# Designing a Helical Minibinder Against a DUF4262 Domain Protein

## The starting design and how it sits

The target is a DUF4262 domain-containing protein from Micromonosporaceae. The binder is a minibinder of 80 residues. The structures and the binding outcomes described here are all computed, not measured; they are plausible, but no experiment has checked them.

Target sequence: MRGRNWQPTERTGGPIDEVFDNLRQNIPHLLIERLDVTHPSDDDNVYFLGVSPRPDLVQIDTAPHGQPPFIIEADQRIVTDDPLHAATTTRAWLDQLTA

Starting binder sequence: NLIAEIKAELENLLKQSKPLVSLRKSFKIKKSDFHDEIDEYIEENPDMTEEEKKELWEELDKVLADFQERLREIIEKRNQ

This is the structural model for those sequences.
């Protein structure tokens, strides 16, 4: 398993939850997977977003517990502390990559 | 040896035709697998000194850092 589905009911407890809620409300068939690694040296605060049936279009990194800074990466890379900026950027890039 | 095998697996990853995000995802997964393999190797070789264990981890870290830099360069080329 390269990642596991991040379900709509799952919460990090941090502002990234707002980002995912916004994206799910605005993008039909949104896919969110969280990196599934278990070794204590590995950072699993990494999410892969796509639009069914296309996975892995945009990557989002957070600090532990879903905290900023948010690193949004696809062909471009931005860093932001603002959940709204993260959501609008991610949506824009997903729209472009699926057009 | 173990590090040489890890290098070979990373080279094979670069040969795959994947979107950039998928390639980055695959690398992160393999990195975690390699960390587990080092732990297993150390368990299987209880006579290793603390210095030998440290050297093994440092050698792995160098290989992973070099690969990460190569991946960054590939991403920059694809974006041009």
């Amino acid at each position: 398993m390269r990642g596991r589905n991040w379900q709509p009911t799952e919460r990090t407890g941090g502002p990234i939850d707002e980002v995912f809620d916004n994206l799910r409300q605005n993008i039909p068939h949104l896919l969110i997977e969280r990196l599934d690694v278990t070794h204590p040296s590995d950072d699993d605060n990494v999410y892969f977003l796509g639009v069914s049936p296309r996975p892995d279009l945009v990557q989002i990194d957070t600090a532990p517990h879903g905290q900023p800074p948010f690193i949004i990466e696809a062909d471009q890379r931005i860093v932001t502390d603002d959940p709204l900026h993260a959501a609008t950027t991610t949506r824009a890039w997903l729209d472009q990559l699926t057009a | 040896n173990l590090i040489a095998e890890i290098k070979a697996e990373l080279e094979n990853l670069l040969k795959q035709s994947k979107p950039l995000v998928s390639l980055r995802k695959s690398f992160k997964i393999k990195k975690s697998d390699f960390h587990d393999e080092i732990d297993e190797y150390i368990e299987e070789n209880p006579d290793m000194t603390e210095e030998e264990k440290k050297e093994l981890w440092e050698e792995l870290d160098k290989v992973l850092a070099d690969f990460q830099e190569r991946l960054r360069e590939i991403i920059e080329k694809r974006n041009q």

The starting design meets the target mainly through helix 2. Near the beginning of that helix, the binder's V21 sits against the target's F48, D56, L57 and V58, while R24 pairs with the target's E73. K25 forms salt bridges with the target's E33 and D56, and K28 lies over L35 and V46. Further along, I29 rests on the target's R2, S32 meets V37 and D42, and H35 and D39 reach H39. The loop before the helix places the binder's K18 near R2, two positive charges close together. The target surface is therefore mixed: a greasy patch, several acids, and an arginine close to its own N-terminus.

Each variant below is compared with the baseline, meaning the best design so far.

## The H39 end of helix 2

In this binder, D39S is predicted to reduce binding. In the baseline, D39 hydrogen-bonds to the target's H39. The serine has only slight contact with that histidine. A likely reason is that serine is shorter and uncharged, so it offers H39 less. The baseline keeps D39.

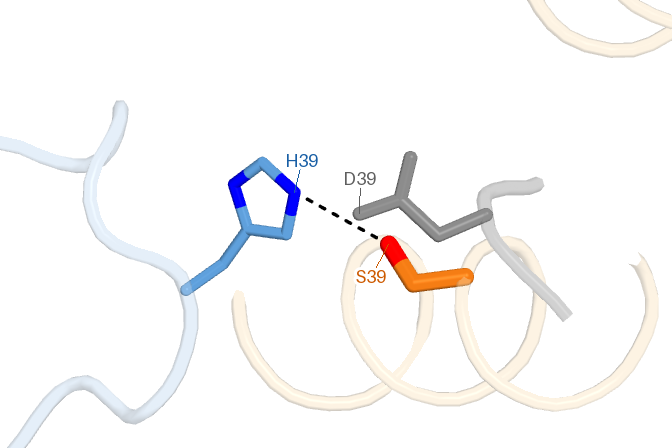
Close-up of D39S, with the old aspartate in gray, the new serine in orange and the target's H39 in blue. In every panel, a dashed line is a polar contact in that particular model; some don't hold up in repeat predictions, and the text doesn't count them.

## Positions 25 to 29, along the middle of helix 2

Adding K25Q to the binder should make binding much weaker. K25 lies against the target's R2, F48 and D56 and forms salt bridges with E33 and D56. With glutamine, the model no longer settles on a reliable placement for the binder. Glutamine is polar but uncharged, so the loss probably reflects the missing positive charge between two acids. The baseline is unchanged.

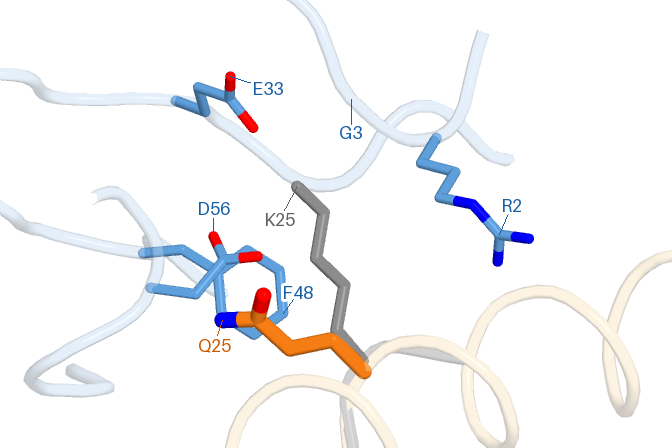
Close-up of K25Q, laid onto the earlier design's pose, with the target's R2, G3, E33, F48 and D56.

The K25H variant is thought to leave this binder far less able to bind the target. The same lysine contacts are at stake, and again the predicted complex is too uncertain to read new ones. Histidine is mostly neutral near neutral pH, so it is presumably a poor stand-in for lysine's full charge. K25 stays in the baseline.

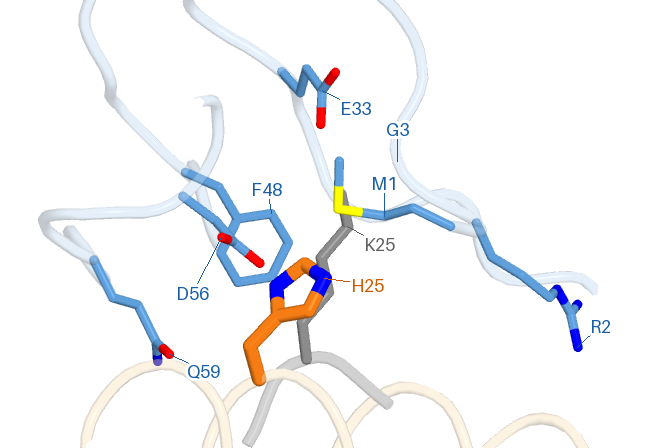
Close-up of K25H, with the target's M1, R2, G3, E33, F48, D56 and Q59.

In this binder, I29F is predicted to reduce binding greatly. I29 rests on the target's R2. Phenylalanine is also hydrophobic, yet the model loses its confident placement of the binder. The ring is bulkier than isoleucine's side chain, and it may simply not fit here. The baseline keeps I29.

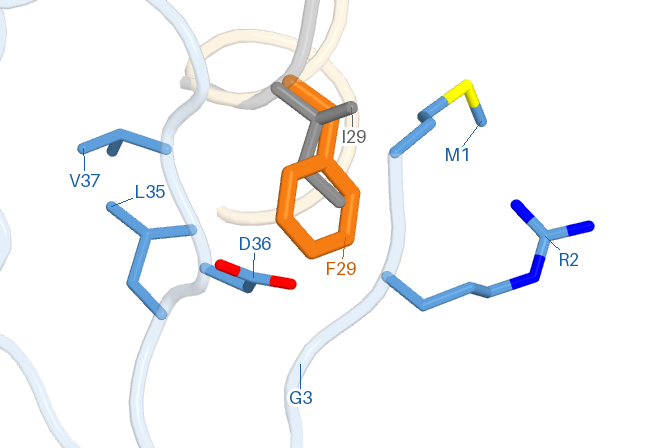
Close-up of I29F, with the target's M1, R2, G3, L35, D36 and V37.

Adding K28Q to the binder should make binding weaker. K28 lies over the target's L35 and V46; glutamine keeps L35 but loses V46, perhaps because it is shorter. Two contacts appear elsewhere, from the binder's R24 to the backbone of the target's A74 and from H35 to D42, but they do not rescue the prediction. K28 stays.

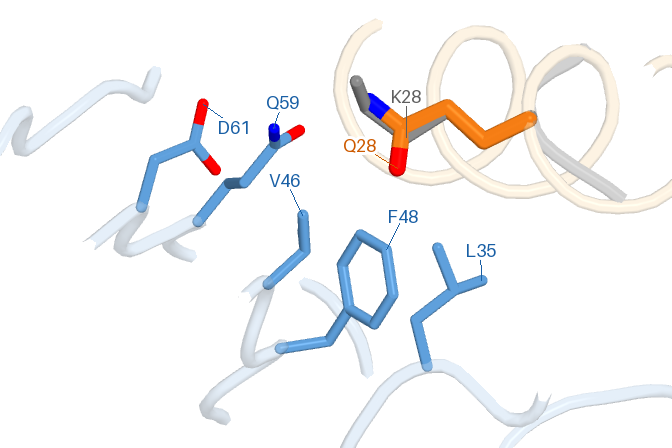
Close-up of K28Q, with the target's L35, V46, F48, Q59 and D61.

## Paired changes across the loop and helix 2

The variant with K18Y and S32Q is thought to leave this binder far less able to bind the target. In the baseline, K18 sits near the like-charged R2, while S32 touches the target's V37 and D42 and hydrogen-bonds to D42. No trustworthy new interface is predicted, and the two mutations come together, so the loss cannot be assigned to either. Neither is carried forward.

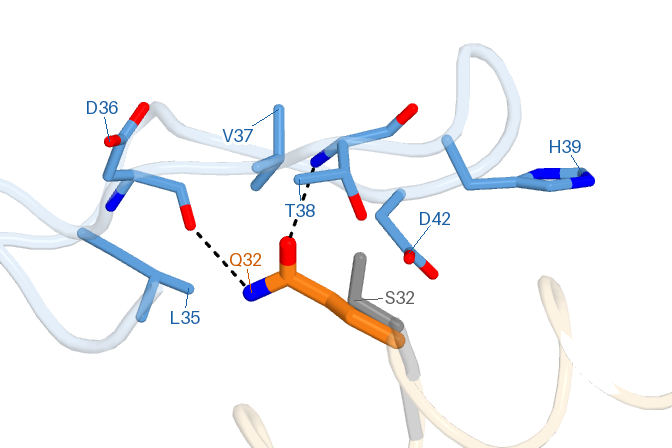
Close-up of S32Q, with the target's L35, D36, V37, T38, H39 and D42.

In this binder, I29Q together with H35S is predicted to reduce binding greatly. I29 covers the target's R2; H35 lies on H39 and hydrogen-bonds to D42. Serine is much smaller than histidine and glutamine is more polar than isoleucine, so either swap could plausibly hurt, and this variant does not separate them. The baseline keeps both original residues.

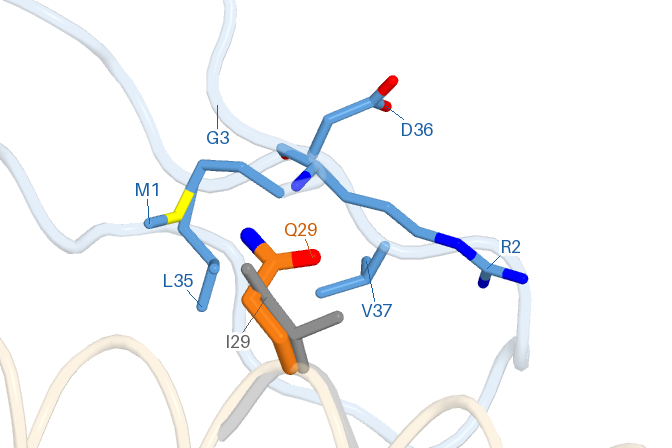
Close-up of I29Q, with the target's M1, R2, G3, L35, D36 and V37.

Adding V21H and H35E to the binder should make binding much weaker. V21 sits among the target's F48, D56, L57 and V58, a largely greasy setting, and H35 works against H39 and D42. The model finds no dependable pose for the pair. One inference is that polar histidine suits the greasy patch less well than valine, but H35E may be equally to blame. Both mutations are dropped.

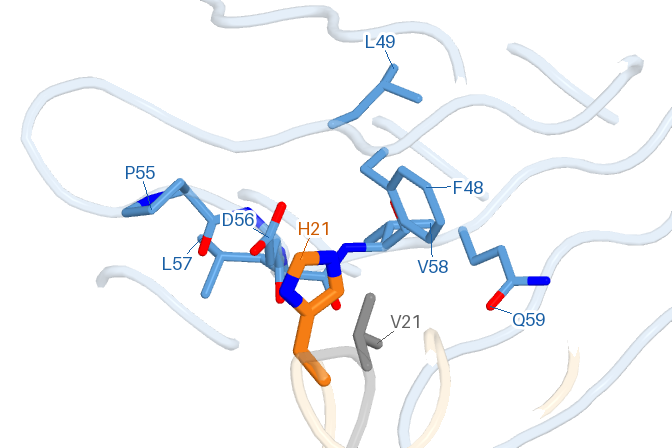
Close-up of V21H, laid onto the earlier design's pose, with the target's F48, L49, P55, D56, L57, V58 and Q59.

## Position 32 and its neighbors

The S32D variant is thought to leave this binder better able to bind the target. Serine's contacts with V37 and D42 become a wider set: the aspartate keeps touching both, forms a salt bridge with the target's R2, and hydrogen-bonds to T38 and to the backbone of T38 and H39. It also sits near D42, a like charge. The attraction to R2 probably outweighs that cost. S32D joins the baseline.

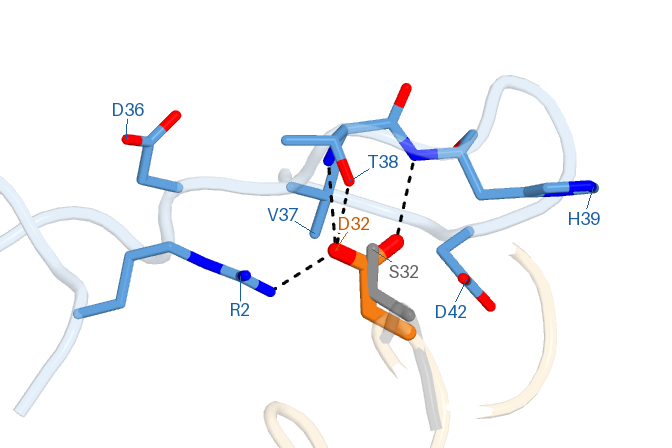
Close-up of S32D, with the target's R2, D36, V37, T38, H39 and D42.

In this binder, I29K is predicted to reduce binding greatly. I29 still rests on the target's R2 in the new baseline. Lysine brings a positive charge toward that arginine, and repulsion is a reasonable explanation for the loss of a confident complex. I29 stays.

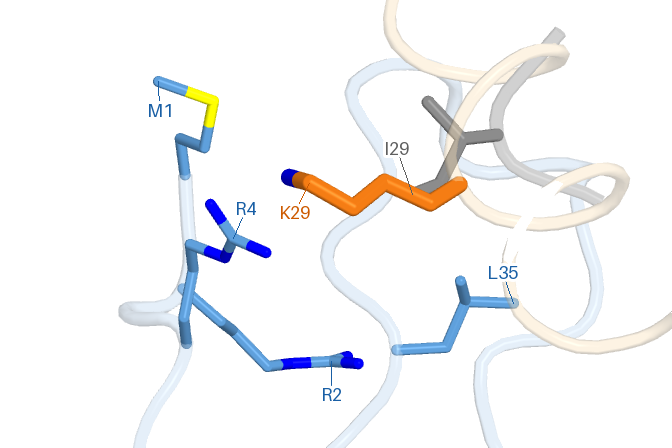
Close-up of I29K, with the target's M1, R2, R4 and L35.

Adding L20I and D36N to the binder should make binding tighter. L20 only grazes the target's D75, and the isoleucine has no lasting contact. D36 hydrogen-bonds to the target's T38 and touches H39, and asparagine does the same. Elsewhere, S22 gains a hydrogen bond to D56 and I29 reaches M1, while R24 loses its bond to the backbone of A74. These modest shifts do not clearly explain the gain, nor show which mutation matters. Both enter the baseline.

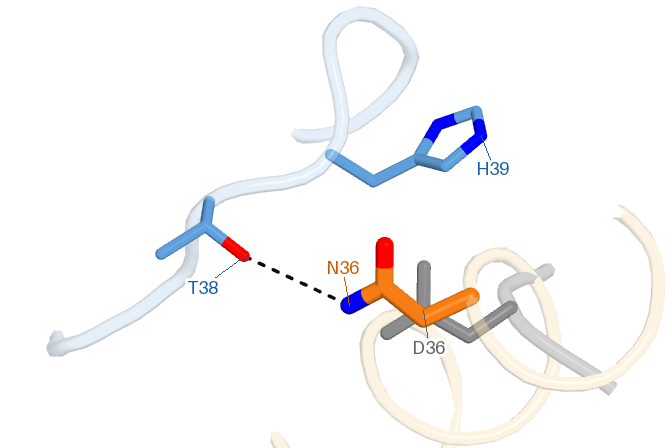
Close-up of D36N, with the target's T38 and H39.

## Helix 2 with the loop and helix 3

The variant with K25D and N79L is thought to leave this binder far less able to bind the target. K25 now touches M1 and F48 and keeps its salt bridges with E33 and D56; N79, on helix 3, only brushes D75. Aspartate would put a negative charge beside two acids, the likelier source of trouble, though the pair is not separated. The baseline is unchanged.

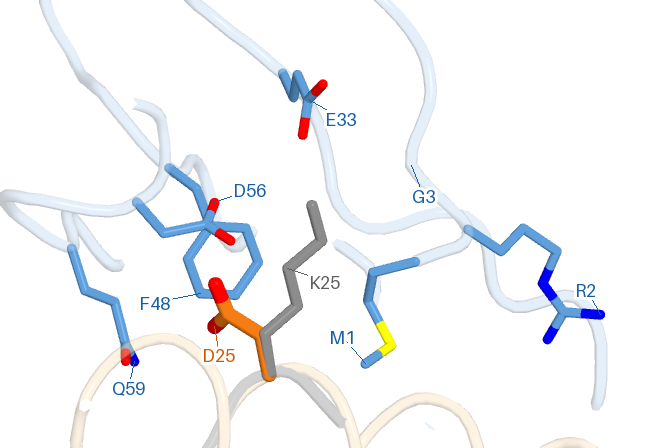
Close-up of K25D, laid onto the earlier design's pose, with the target's M1, R2, G3, E33, F48, D56 and Q59.

In this binder, D32K with N79G is predicted to reduce binding greatly. D32 holds the salt bridge with R2 and the hydrogen bonds around T38 and H39, whereas N79 has little contact to lose. Lysine would set a positive charge near R2, which may account for the loss, but N79G cannot be excluded. D32 and N79 remain.

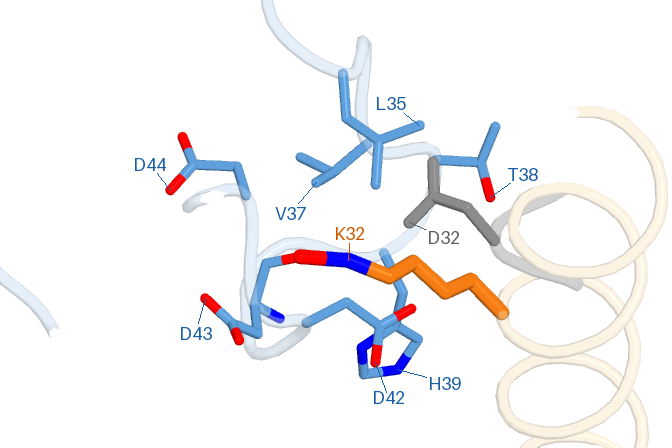
Close-up of D32K, with the target's L35, V37, T38, H39, D42, D43 and D44.

Adding K18L and S22P to the binder should make binding tighter. K18 has only a marginal contact with the target's M1, and the leucine has no steady one. S22 gives up its hydrogen bond to D56, and proline rests against that residue instead. On contacts alone this is hardly an improvement, so the reason stays open, as does each mutation's share. Both are carried forward.

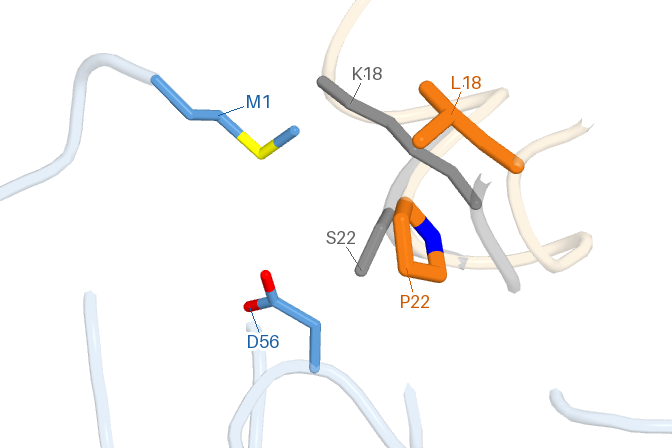
Close-up of S22P and K18L, with the target's M1 and D56.

## Charge and shape along helix 2, and the edge at helix 3

The variant with K25E and I29R is thought to leave this binder far less able to bind the target. K25 pairs with E33 and D56, and I29 covers M1 and R2. Both mutations would bring like charges together, glutamate near the acids and arginine near R2, which fits the loss without dividing the blame. The baseline keeps K25 and I29.

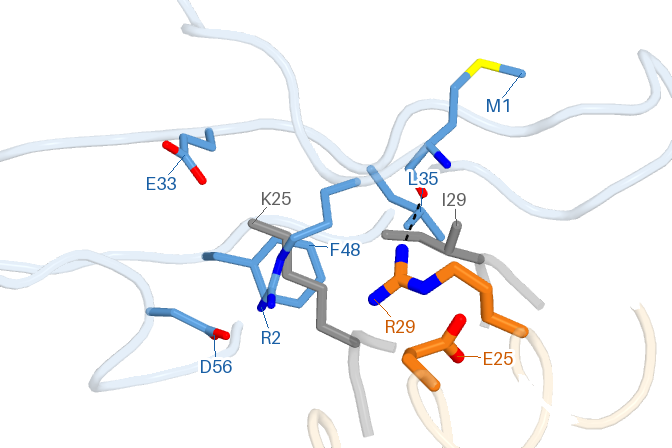
Close-up of K25E and I29R, with the target's M1, R2, E33, L35, F48 and D56.

In this binder, P22H with D32H is predicted to reduce binding greatly. P22 rests on D56, and D32 pairs with R2 while bonding around T38 and H39. Histidine at 32 lacks aspartate's negative charge, a plausible cause, though P22H could contribute. Neither mutation is kept.

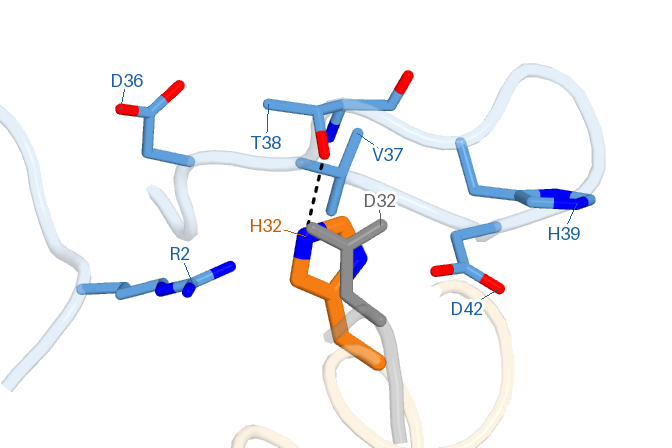
Close-up of D32H, with the target's R2, D36, V37, T38, H39 and D42.

Adding R72D and N79S to the binder should make binding no different. Position 72, on helix 3, has no steady target contact before or after. The serine at 79 gains a hydrogen bond to the backbone of D75, but at this edge of the interface that appears to count for little. The baseline stays as it is.

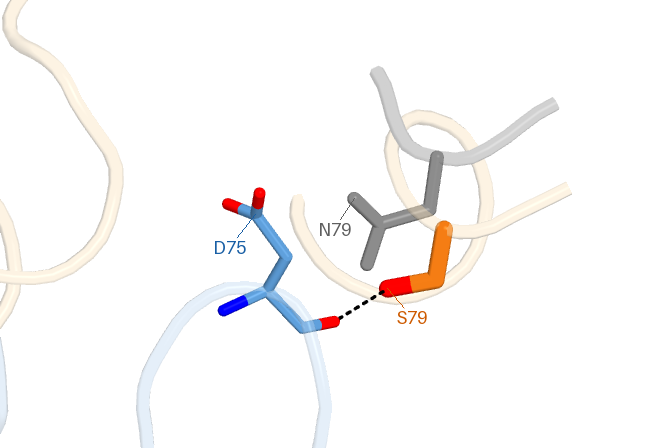
Close-up of N79S, with the target's D75.

## The final design and what this target wants

The best design carries K18L, L20I, S22P, S32D and D36N, and is predicted to bind far better than the starting design.

Final binder sequence: NLIAEIKAELENLLKQSLPIVPLRKSFKIKKDDFHNEIDEYIEENPDMTEEEKKELWEELDKVLADFQERLREIIEKRNQ

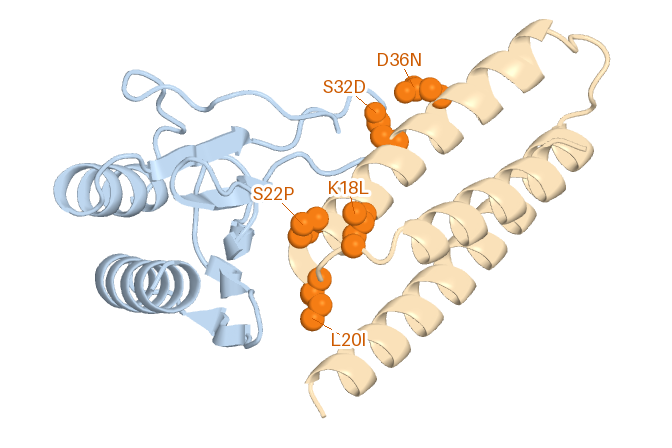
The whole final complex, target in pale blue and binder in pale orange, with the side chains that differ from the start as orange spheres.

The predictions favor a binder that matches this surface charge for charge along one helix. Position 25 wants lysine, facing the target's E33 and D56: glutamine and histidine each fail alone, and aspartate and glutamate fail in pairs. Arginine there is untested. Position 32 wants aspartate, facing R2 and the T38–H39 stretch. It helps on its own, while glutamine, lysine and histidine appear only in losing pairs.

Position 29 wants isoleucine over M1 and R2. Phenylalanine and lysine fail alone, so neither bulk nor positive charge seems welcome; glutamine and arginine fail in company. Lysine at 28 is favored over glutamine, and aspartate at 39 over serine, each on a single test. Valine at 21, against F48, L57 and V58, and histidine at 35, near H39 and D42, look worth keeping, but the evidence comes only from paired changes. R24, paired with E73, is never varied.

Positions 18, 20, 22 and 36 accept the changes in the final design, though their separate effects are unknown. Helix 3 lies at the margin, and its contacts appear to matter less. Above all, the predictions advise against placing acids near E33 and D56, or positive charges near R2.